# Tuning an antibody Fv against a putative Fis-like DNA-binding protein

The target, a putative Fis-like DNA-binding protein: MTERNLLSSERSSHLSGTLADPSDSAQPQPLREAVEMAMRRYFEHLDGSQTTDLYAMVMAEVEAPLLACVMEHTDGNQTRAADVLGLNRGTLRKKLKLYGLIESDAP

The starting Fv, numbered sequentially along each chain: VH: EVQLVQSGAEVKKPGESLKISCKGSGYSSTSNLIGWVRQMPGKGLEWMGIINLKFSAIRYSPSFQGQVTISADKSISTAYLQWSSLKASDTAMYYCARDAYYPQGFEFWGQGTLVTVSS VL: DIVMTQSPDSLAVSLGERATINCKSSQSVFNDELGLNLLAWYQQKPGQPPKLLIYWASNRASGVPDRFSGSGSGTDFTLTISSLQAEDVAVYYCQQNLEFISTFGQGTKVEIK

The predicted pose of the binder on its target:
Amino acid sequence: MTERNLLSSERSSHLSGTLADPSDSAQPQPLREAVEMAMRRYFEHLDGSQTTDLYAMVMAEVEAPLLACVMEHTDGNQTRAADVLGLNRGTLRKKLKLYGLIESDAP
Amino acid sequence: EVQLVQSGAEVKKPGESLKISCKGSGYSSTSNLIGWVRQMPGKGLEWMGIINLKFSAIRYSPSFQGQVTISADKSISTAYLQWSSLKASDTAMYYCARDAYYPQGFEFWGQGTLVTVSS
Amino acid sequence: DIVMTQSPDSLAVSLGERATINCKSSQSVFNDELGLNLLAWYQQKPGQPPKLLIYWASNRASGVPDRFSGSGSGTDFTLTISSLQAEDVAVYYCQQNLEFISTFGQGTKVEIK
Repeated sequence: MTERNLLSSERSSHLSGTLADPSDSAQPQPLREAVEMAMRRYFEHLDGSQTTDLYAMVMAEVEAPLLACVMEHTDGNQTRAADVLGLNRGTLRKKLKLYGLIESDAP
Repeated sequence: EVQLVQSGAEVKKPGESLKISCKGSGYSSTSNLIGWVRQMPGKGLEWMGIINLKFSAIRYSPSFQGQVTISADKSISTAYLQWSSLKASDTAMYYCARDAYYPQGFEFWGQGTLVTVSS
Repeated sequence: DIVMTQSPDSLAVSLGERATINCKSSQSVFNDELGLNLLAWYQQKPGQPPKLLIYWASNRASGVPDRFSGSGSGTDFTLTISSLQAEDVAVYYCQQNLEFISTFGQGTKVEIK
């Protein structure tokens, strides 16, 4: 992957939508290359702004769809999803609540 | 690109039922978080609840739990807000809004549905 | 319920001057898992839906002018408009979004003095 993303802007519209949906006609590429391309676009279009919380932003943008896809793959089975992800089930459940992929526990 | 289109204004009487809709387009198939927000005339915004259209995970504001029903039909990318028995105090503007994959904030908003409940 | 309290309820500011709006939460809105304060700011003009300005306390949303900035952490947050413009006349709301149970502040009306 060699192309710089001159059209990228701050996180908002372009980071969250930088990767084409795999169901689109776009050619698949290694995840590391897609992430690198997205980050290059992001930095090229920082409009003089200071960037904060970038690590958390990027990790959440990746983590939420990862968990959503694994949950779909496992038909909502949290134990199987935790096994697939290599996560403790309690850790997975906390993240799933965070991203609205399951209902929160009632107090 | 992302659009949320709400059903039209409603004029109802107390005791009647009502179901209003919010149809989304421009989503990726993996991101479908829709929230409902009430704004009574001349008042502020009140968060009512949120639904994940794909997984049907629902959360309600404690103030609205048991007062309304949030639901969805994912086959047509539509979220719903429903009352079994309207009250005059339900007169308000109701917005739907789309959050990102996580608790970031409502970036996209529907145009609103005005509900008027009067005798 | 996390209660969000804004101050002041209304604010009159001369064109080109700084407007400052405060938002206080009844408990911390910091999410340990993400390392983020889950606090957003919205602008609402008459007859329009709200518009997201700031998310995660300090990040400007797409298309939001540089004059808008957010700061704060934990329970105390501030929205600053560095040089008020005529189009900034609106009601501003803070919102916490901790664990998918959200609440809005009561709103702050900003007018030109």

Every structure and every effect on binding described here is a computed prediction, not a measurement.

## The heavy loops and the target's helical face

Q: Heavy Lys54 forms a salt bridge with target Glu72, and heavy Tyr101 rests on target Ala64 and Pro65. What does heavy K54Y/Y101S do?

A: Predicted binding is about the same, so the start remains the working design. In a shifted pose, Tyr54 hydrogen-bonds to target Glu72 and Ser101 to target Glu61. These bonds may offset the lost charge pair and ring packing.

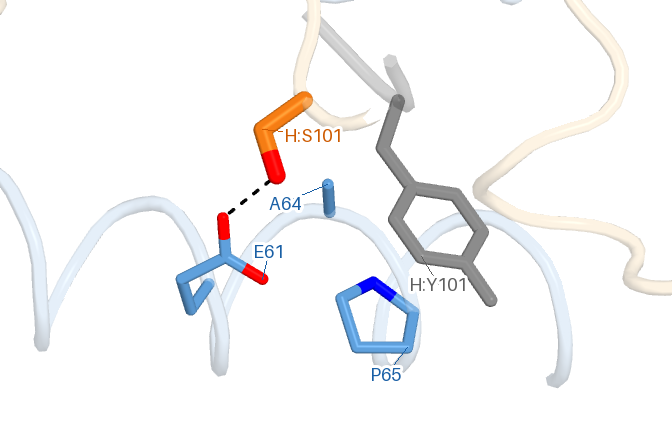
Heavy Y101S, with the old side chain gray, the new one orange, and target Glu61, Ala64 and Pro65 blue. Each close-up shows one of several predicted models, with close polar atoms joined by dashes; the description keeps to bonds found in a majority of the models.

Q: Light Phe100 covers target Leu98, Tyr99 and Gly100. What happens when light F100I accompanies heavy Y101F, which removes the hydroxyl from the ring beside target Pro65?

A: Computed binding goes down, and the variant is dropped. No reliable pose emerges, so contacts cannot show which change is responsible.

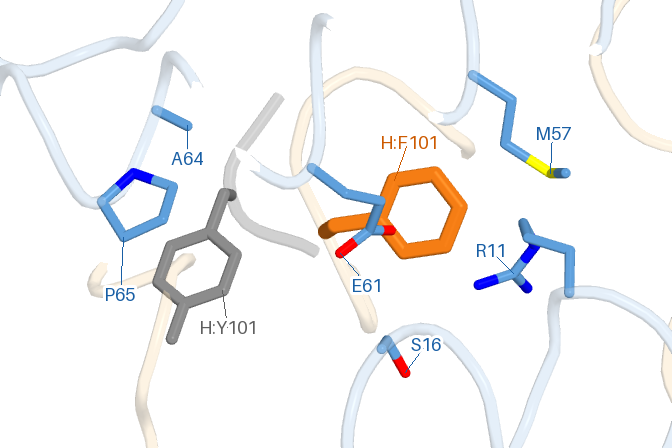
Heavy Y101F, overlaid on the earlier pose near target Glu61, Ala64 and Pro65.

Q: Heavy Ser29 has no stable target contact. How does heavy S29T/Y101E fare, with an acid replacing the ring on target Ala64 and Pro65?

A: The calculation disfavors it, and it is set aside. The pose is uncertain, though a carboxylate would plausibly suit neither that nonpolar patch nor nearby target Glu61.

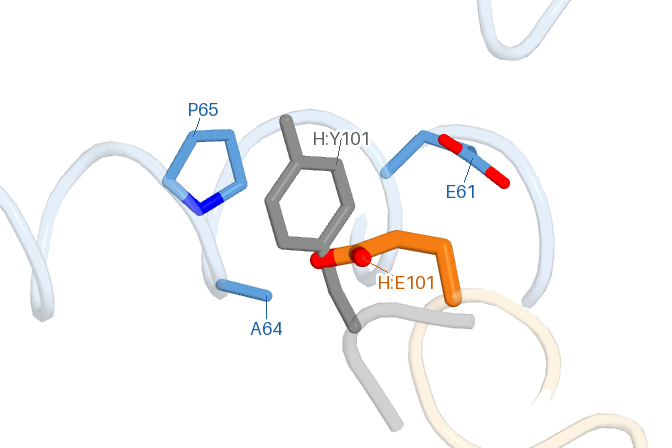
Heavy Y101E, overlaid on the earlier pose beside target Glu61, Ala64 and Pro65.

Q: Heavy Tyr102 lies against target Ala60, Glu61 and Tyr99, hydrogen-bonding to Glu61. What follows from heavy Y102L with light F100G, which removes the ring over target Leu98 to Gly100?

A: The pair is predicted to be neutral and is not kept. The pose moves, with heavy Leu102 still reaching target Ala60 and Tyr99 and light Gly100 making no lasting contact. Neither ring appears indispensable here.

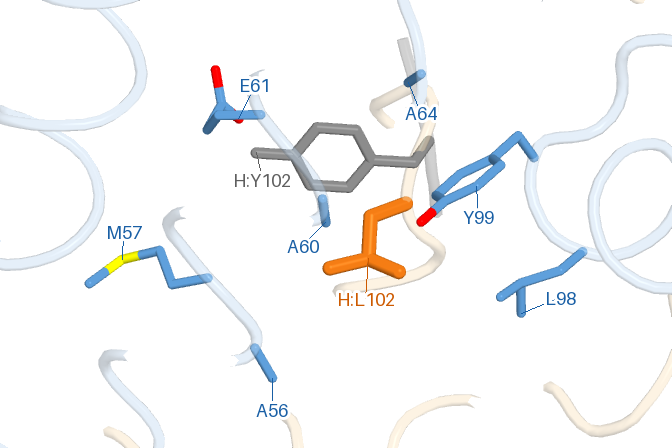
Heavy Y102L among target Ala60, Glu61 and Tyr99.

## Around heavy CDR-H2

Q: Heavy Ser31 has no consistent partner, and heavy Ile58 only grazes target Glu103. What is the effect of heavy S31T/I58K?

A: The modelled interface improves, and this becomes the working design. The pose shifts and heavy Arg59 gains a hydrogen bond to target Ser104. Neither new side chain gains a contact, although Lys58 may benefit from longer-range attraction to target Glu103.

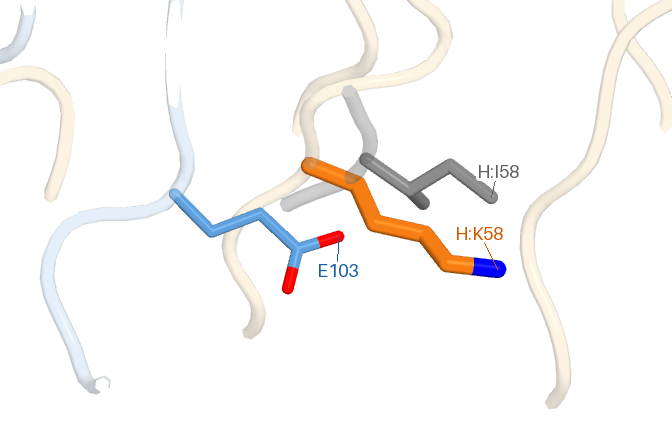
Heavy I58K beside target Glu103.

Q: Heavy Lys54 leans on target Glu72 and pairs with its charge. What does heavy K54H do alone?

A: Predicted binding is stronger, and the change is kept. His54 hydrogen-bonds to target Glu72, while heavy Asn52 loses its bond to the backbone of target Gly100. A shorter, less flexible side chain may engage the glutamate at a lower cost in lost motion.

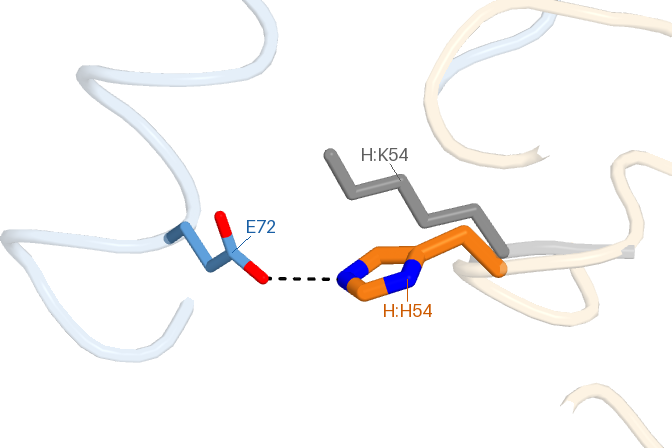
Heavy K54H beside target Glu72.

Q: Heavy Phe55 sits against target Ala68, Met71 and Leu101. How does heavy F55V compare?

A: Computed binding falls sharply, so Phe55 stays. The pose shifts, and of those partners valine retains only Leu101. It is probably too short to span this hydrophobic patch.

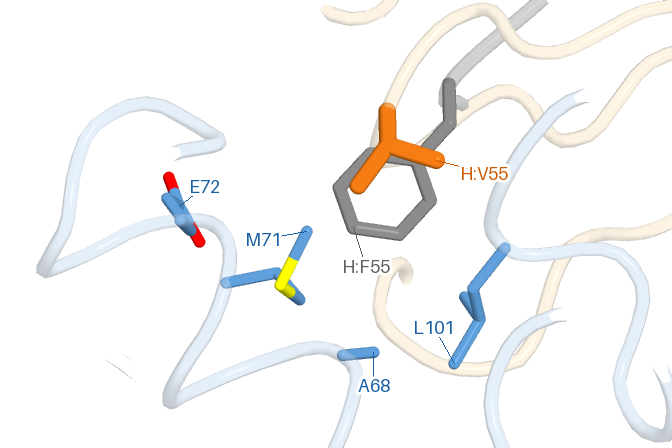
Heavy F55V with target Ala68, Met71, Glu72 and Leu101.

## CDR-H3 and the surrounding loops

Q: Heavy Pro103 touches target Leu98, and light Asn59 hydrogen-bonds to target Asp53. What comes of heavy P103I with light N59Y?

A: The pair is predicted to be deleterious and is discarded. Heavy Ile103 meets target Tyr99, and light Tyr59 bonds to the backbone of target Thr52, Asp53 and Leu54. These contacts do not explain the decline, though the accompanying pose shift may reflect a poorer fit for the bulkier residues.

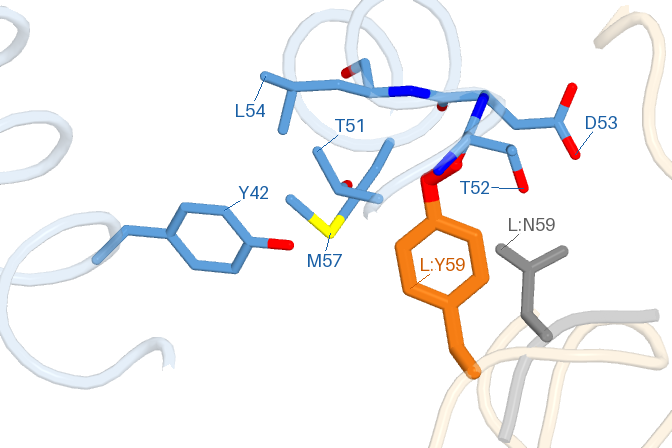
Light N59Y with target Thr52, Asp53, Leu54 and Met57.

Q: Heavy Tyr102 still contacts target Ala60, Glu61 and Tyr99. What happens with heavy Y102G?

A: Computed binding goes up, and Gly102 joins the working design. It merely brushes target Leu98, but in the new pose heavy Phe55 reaches target Glu72 and light Trp56 reaches target Ala56. Heavy Tyr101 now lies on target Ala60 and Tyr99, suggesting that glycine gives its neighbor room that tyrosine or leucine would occupy.

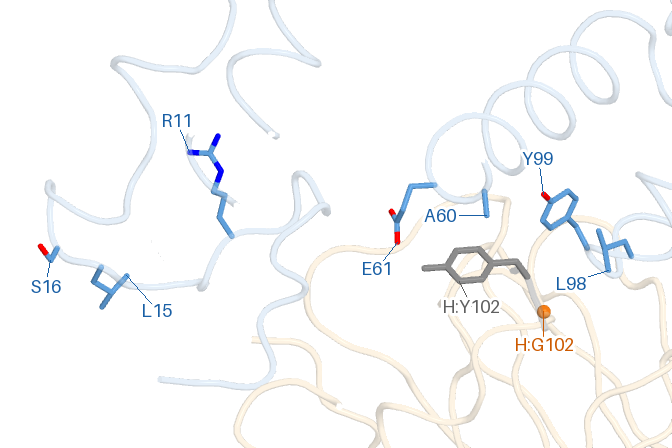
Heavy Y102G with target Ala60, Glu61, Leu98 and Tyr99.

Q: Heavy Leu33 rests on target Gly100, while heavy Tyr27 has no regular target partner. What does heavy Y27R/L33K do?

A: The modelled interface deteriorates badly, and both changes are dropped. Lys33 only skims target Leu98 to Gly100, the pose moves, and heavy Tyr101 loses target Ala60 and Tyr99. A charge may be unwelcome on this largely nonpolar surface, or replacing Tyr27 may disturb CDR-H1.

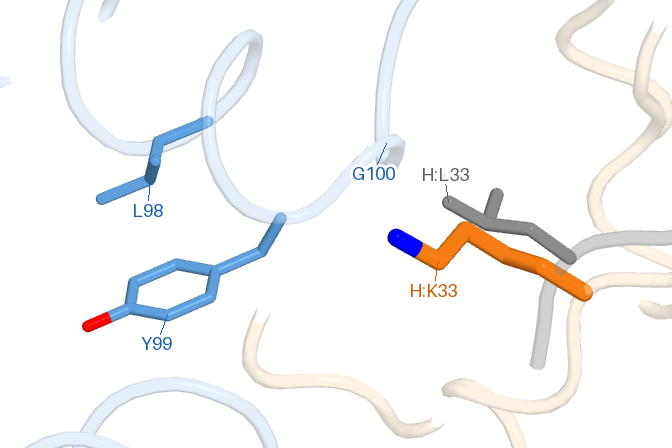
Heavy L33K near target Leu98, Tyr99 and Gly100.

Q: Heavy Gln104 makes faint contact with target Glu61. How does heavy Q104R fare?

A: Predicted binding is weaker, and the variant is not adopted. Arg104 forms a salt bridge with target Glu61, but heavy Tyr101 loses target Ala64 and Tyr99, and heavy Lys58 loses a backbone hydrogen bond to target Glu103. Those losses seem to outweigh the charge pair.

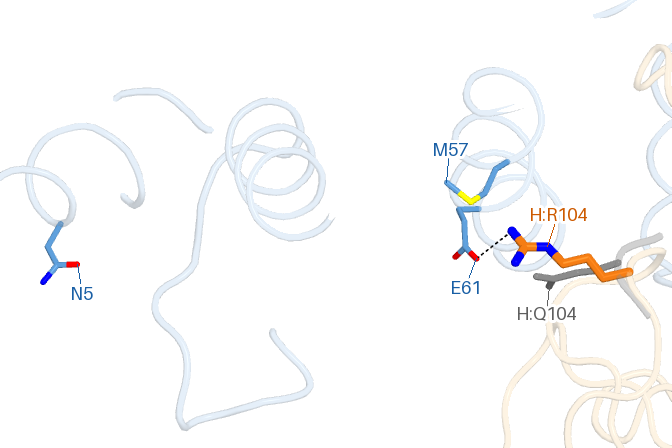
Heavy Q104R near target Met57 and Glu61.

Q: Heavy Pro103 now contacts target Leu98 and Tyr99, and light Ile101 has no persistent contact. What results from heavy P103V with light I101R?

A: The calculation favors the pair, and both are carried forward. Heavy Val103 keeps the same partners, light Phe100 gains target Tyr99, and light Arg101 finds no stable partner here. Valine may let the loop settle while preserving hydrophobic contact, but the two contributions cannot be separated.

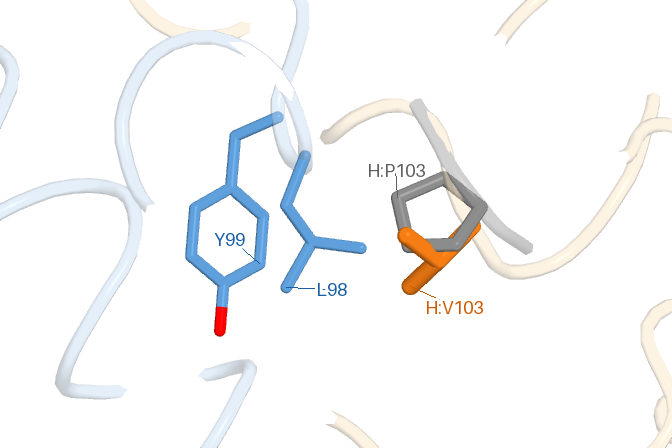
Heavy P103V against target Leu98 and Tyr99.

Q: Heavy Gln104 now grazes target Met57, and heavy Gly105 makes no lasting contact. What does heavy Q104R/G105P do?

A: Computed binding drops, leaving the working design unchanged. Arg104 again bridges to target Glu61, while Pro105 gains no partner. Proline may restrict the loop, but arginine was already unfavorable without it.

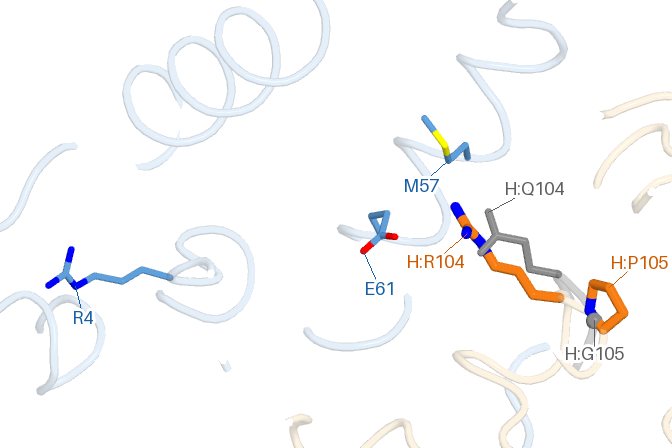
Heavy Q104R/G105P near target Met57 and Glu61.

## The flanks of the interface

Q: Heavy Thr30 lightly touches target Ala68, Glu72 and Leu101, and light Asn59 hydrogen-bonds to target Thr52 and Asp53. What follows from heavy T30P with light N59I?

A: Predicted binding holds level, and neither change is retained. Light Ile59 cannot make the side-chain hydrogen bonds, but heavy Pro30 settles on target Ala68 and light Arg60 bonds to target Ser49. The gains and losses appear to cancel.

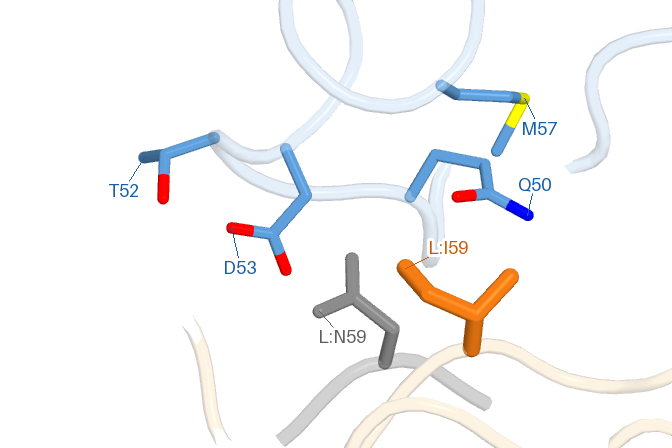
Light N59I near target Thr52 and Asp53.

Q: Heavy Phe55 spans target Ala68, Met71, Glu72 and Leu101, whereas light Ser62 has no steady partner. How does heavy F55L with light S62T compare?

A: The variant is disfavored by the calculation and left behind. Heavy Leu55 holds target Ala68 and Leu101 but misses Met71 and Glu72. Together with the valine result, this suggests that the patch needs the reach of a ring.

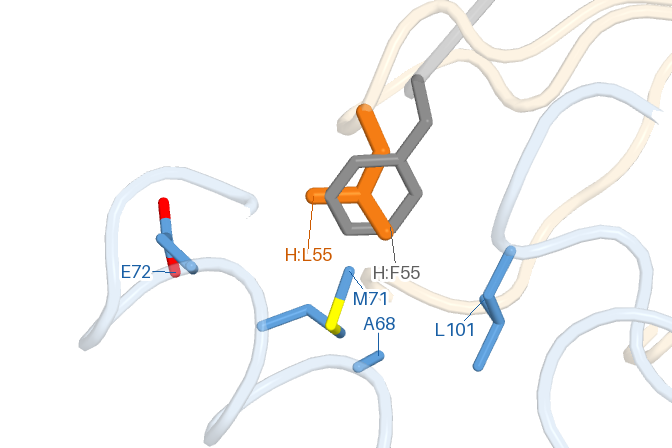
Heavy F55L with target Ala68, Met71, Glu72 and Leu101.

## The surface around target Glu61

Q: Heavy Tyr101 nestles among target Ala60, Glu61, Ala64 and Tyr99, while light Glu99 lacks a stable contact. What happens with heavy Y101G and light E99Q?

A: Predicted binding weakens, so the pair is rejected. In a shifted pose, light Gln99 meets target Lys97 and bonds to the backbone of target Leu98. However, heavy Gly101 hardly reaches the target, and light Phe100 loses target Leu98 and Tyr99. The lost aromatic packing probably dominates.

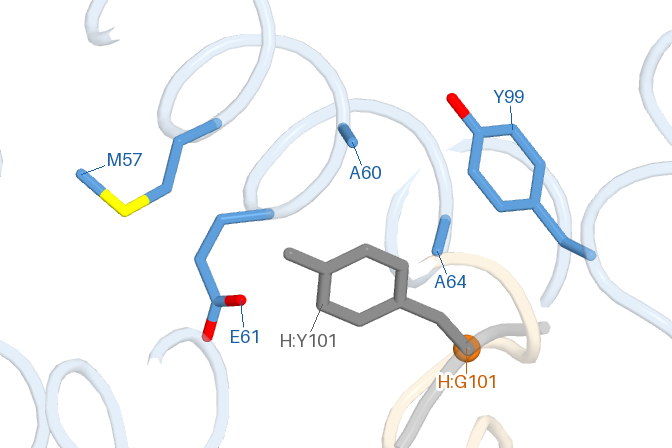
Heavy Y101G with target Ala60, Glu61, Ala64 and Tyr99.

Q: Heavy Thr31 now lies on target Ala64 and Pro65, next to the patch under heavy Tyr101. What does heavy T31S/Y101S do?

A: It is predicted to be strongly deleterious and is not kept. Ser31 loses target Pro65, and Ser101 scarcely touches the tyrosine's patch. Y101S was tolerated earlier alongside heavy K54Y, so the ring may matter more in its present seat, although the partner change also differs.

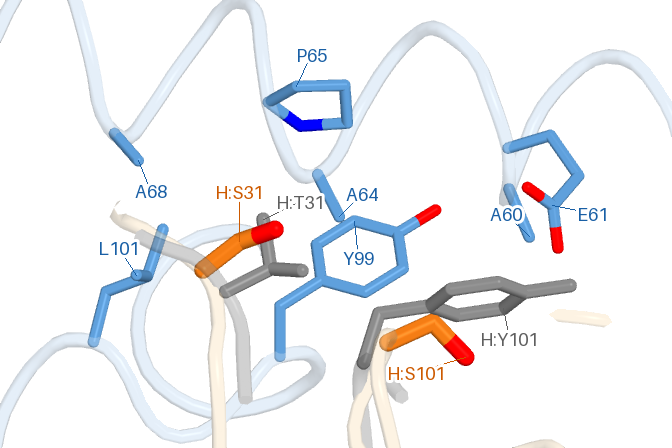
Heavy T31S/Y101S with target Ala60, Ala64, Pro65 and Tyr99.

Q: Heavy Gln104 still grazes target Met57, and heavy Glu107 has no regular target contact. What is the effect of heavy Q104R/E107D?

A: Computed binding rises, and this becomes the working design. Arg104 only brushes target Glu61, Asp107 gains no partner, and heavy Leu33 loses target Gly100, so the contacts do not explain the gain. Since arginine was disfavored in the other settings, the shorter acid may alter how the loop accommodates it.

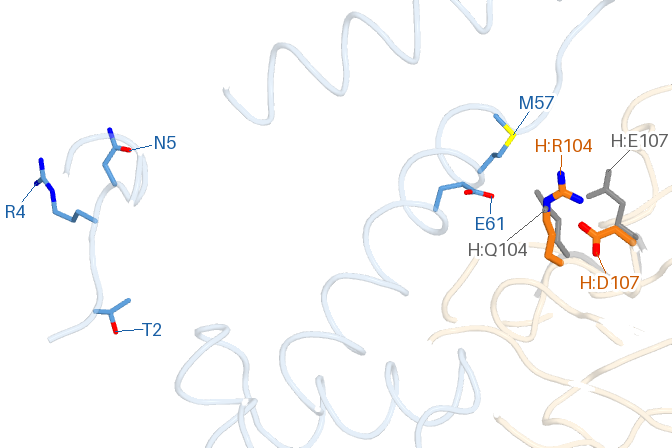
Heavy Q104R/E107D near target Met57 and Glu61.

## The whole interface

That variant is the best overall, with far stronger predicted binding than the start and a confidently modelled interface. It carries heavy S31T/K54H/I58K/Y102G/P103V/Q104R/E107D and light I101R.

Its sequence: VH: EVQLVQSGAEVKKPGESLKISCKGSGYSSTTNLIGWVRQMPGKGLEWMGIINLHFSAKRYSPSFQGQVTISADKSISTAYLQWSSLKASDTAMYYCARDAYGVRGFDFWGQGTLVTVSS VL: DIVMTQSPDSLAVSLGERATINCKSSQSVFNDELGLNLLAWYQQKPGQPPKLLIYWASNRASGVPDRFSGSGSGTDFTLTISSLQAEDVAVYYCQQNLEFRSTFGQGTKVEIK

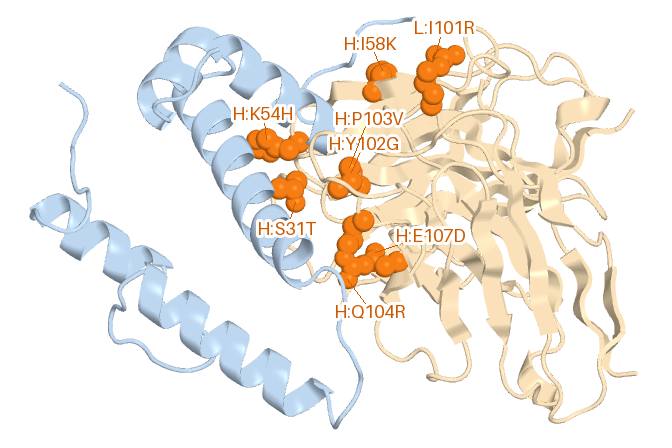
The final complex, with the target pale blue, the binder pale orange and side chains that differ from the start as orange spheres.

The predictions favor two aromatic anchors: heavy Phe55 across target Ala68, Met71 and Leu101, and heavy Tyr101 among target Ala60, Ala64 and Tyr99, hydrogen-bonded to target Glu61. Beside them, they favor histidine at heavy 54 to bond with target Glu72, and glycine at heavy 102, apparently to make room.

Hydrophobic side chains cover target Leu98, through heavy Val103 and light Leu34 and Phe100. Heavy Thr31 covers target Pro65, light Trp56 covers target Ala56 and Met57, and light Asn59 supplies hydrogen bonds to target Thr52 and Asp53, though it appears replaceable.

The calculations argue against shrinking either anchor in the final pose and, less directly, against charges at heavy 33 or 101. A salt bridge is no guarantee of stronger predicted binding: heavy 54 does better without one, and heavy Arg104 is favored only alongside heavy Asp107, where it forms none with the target.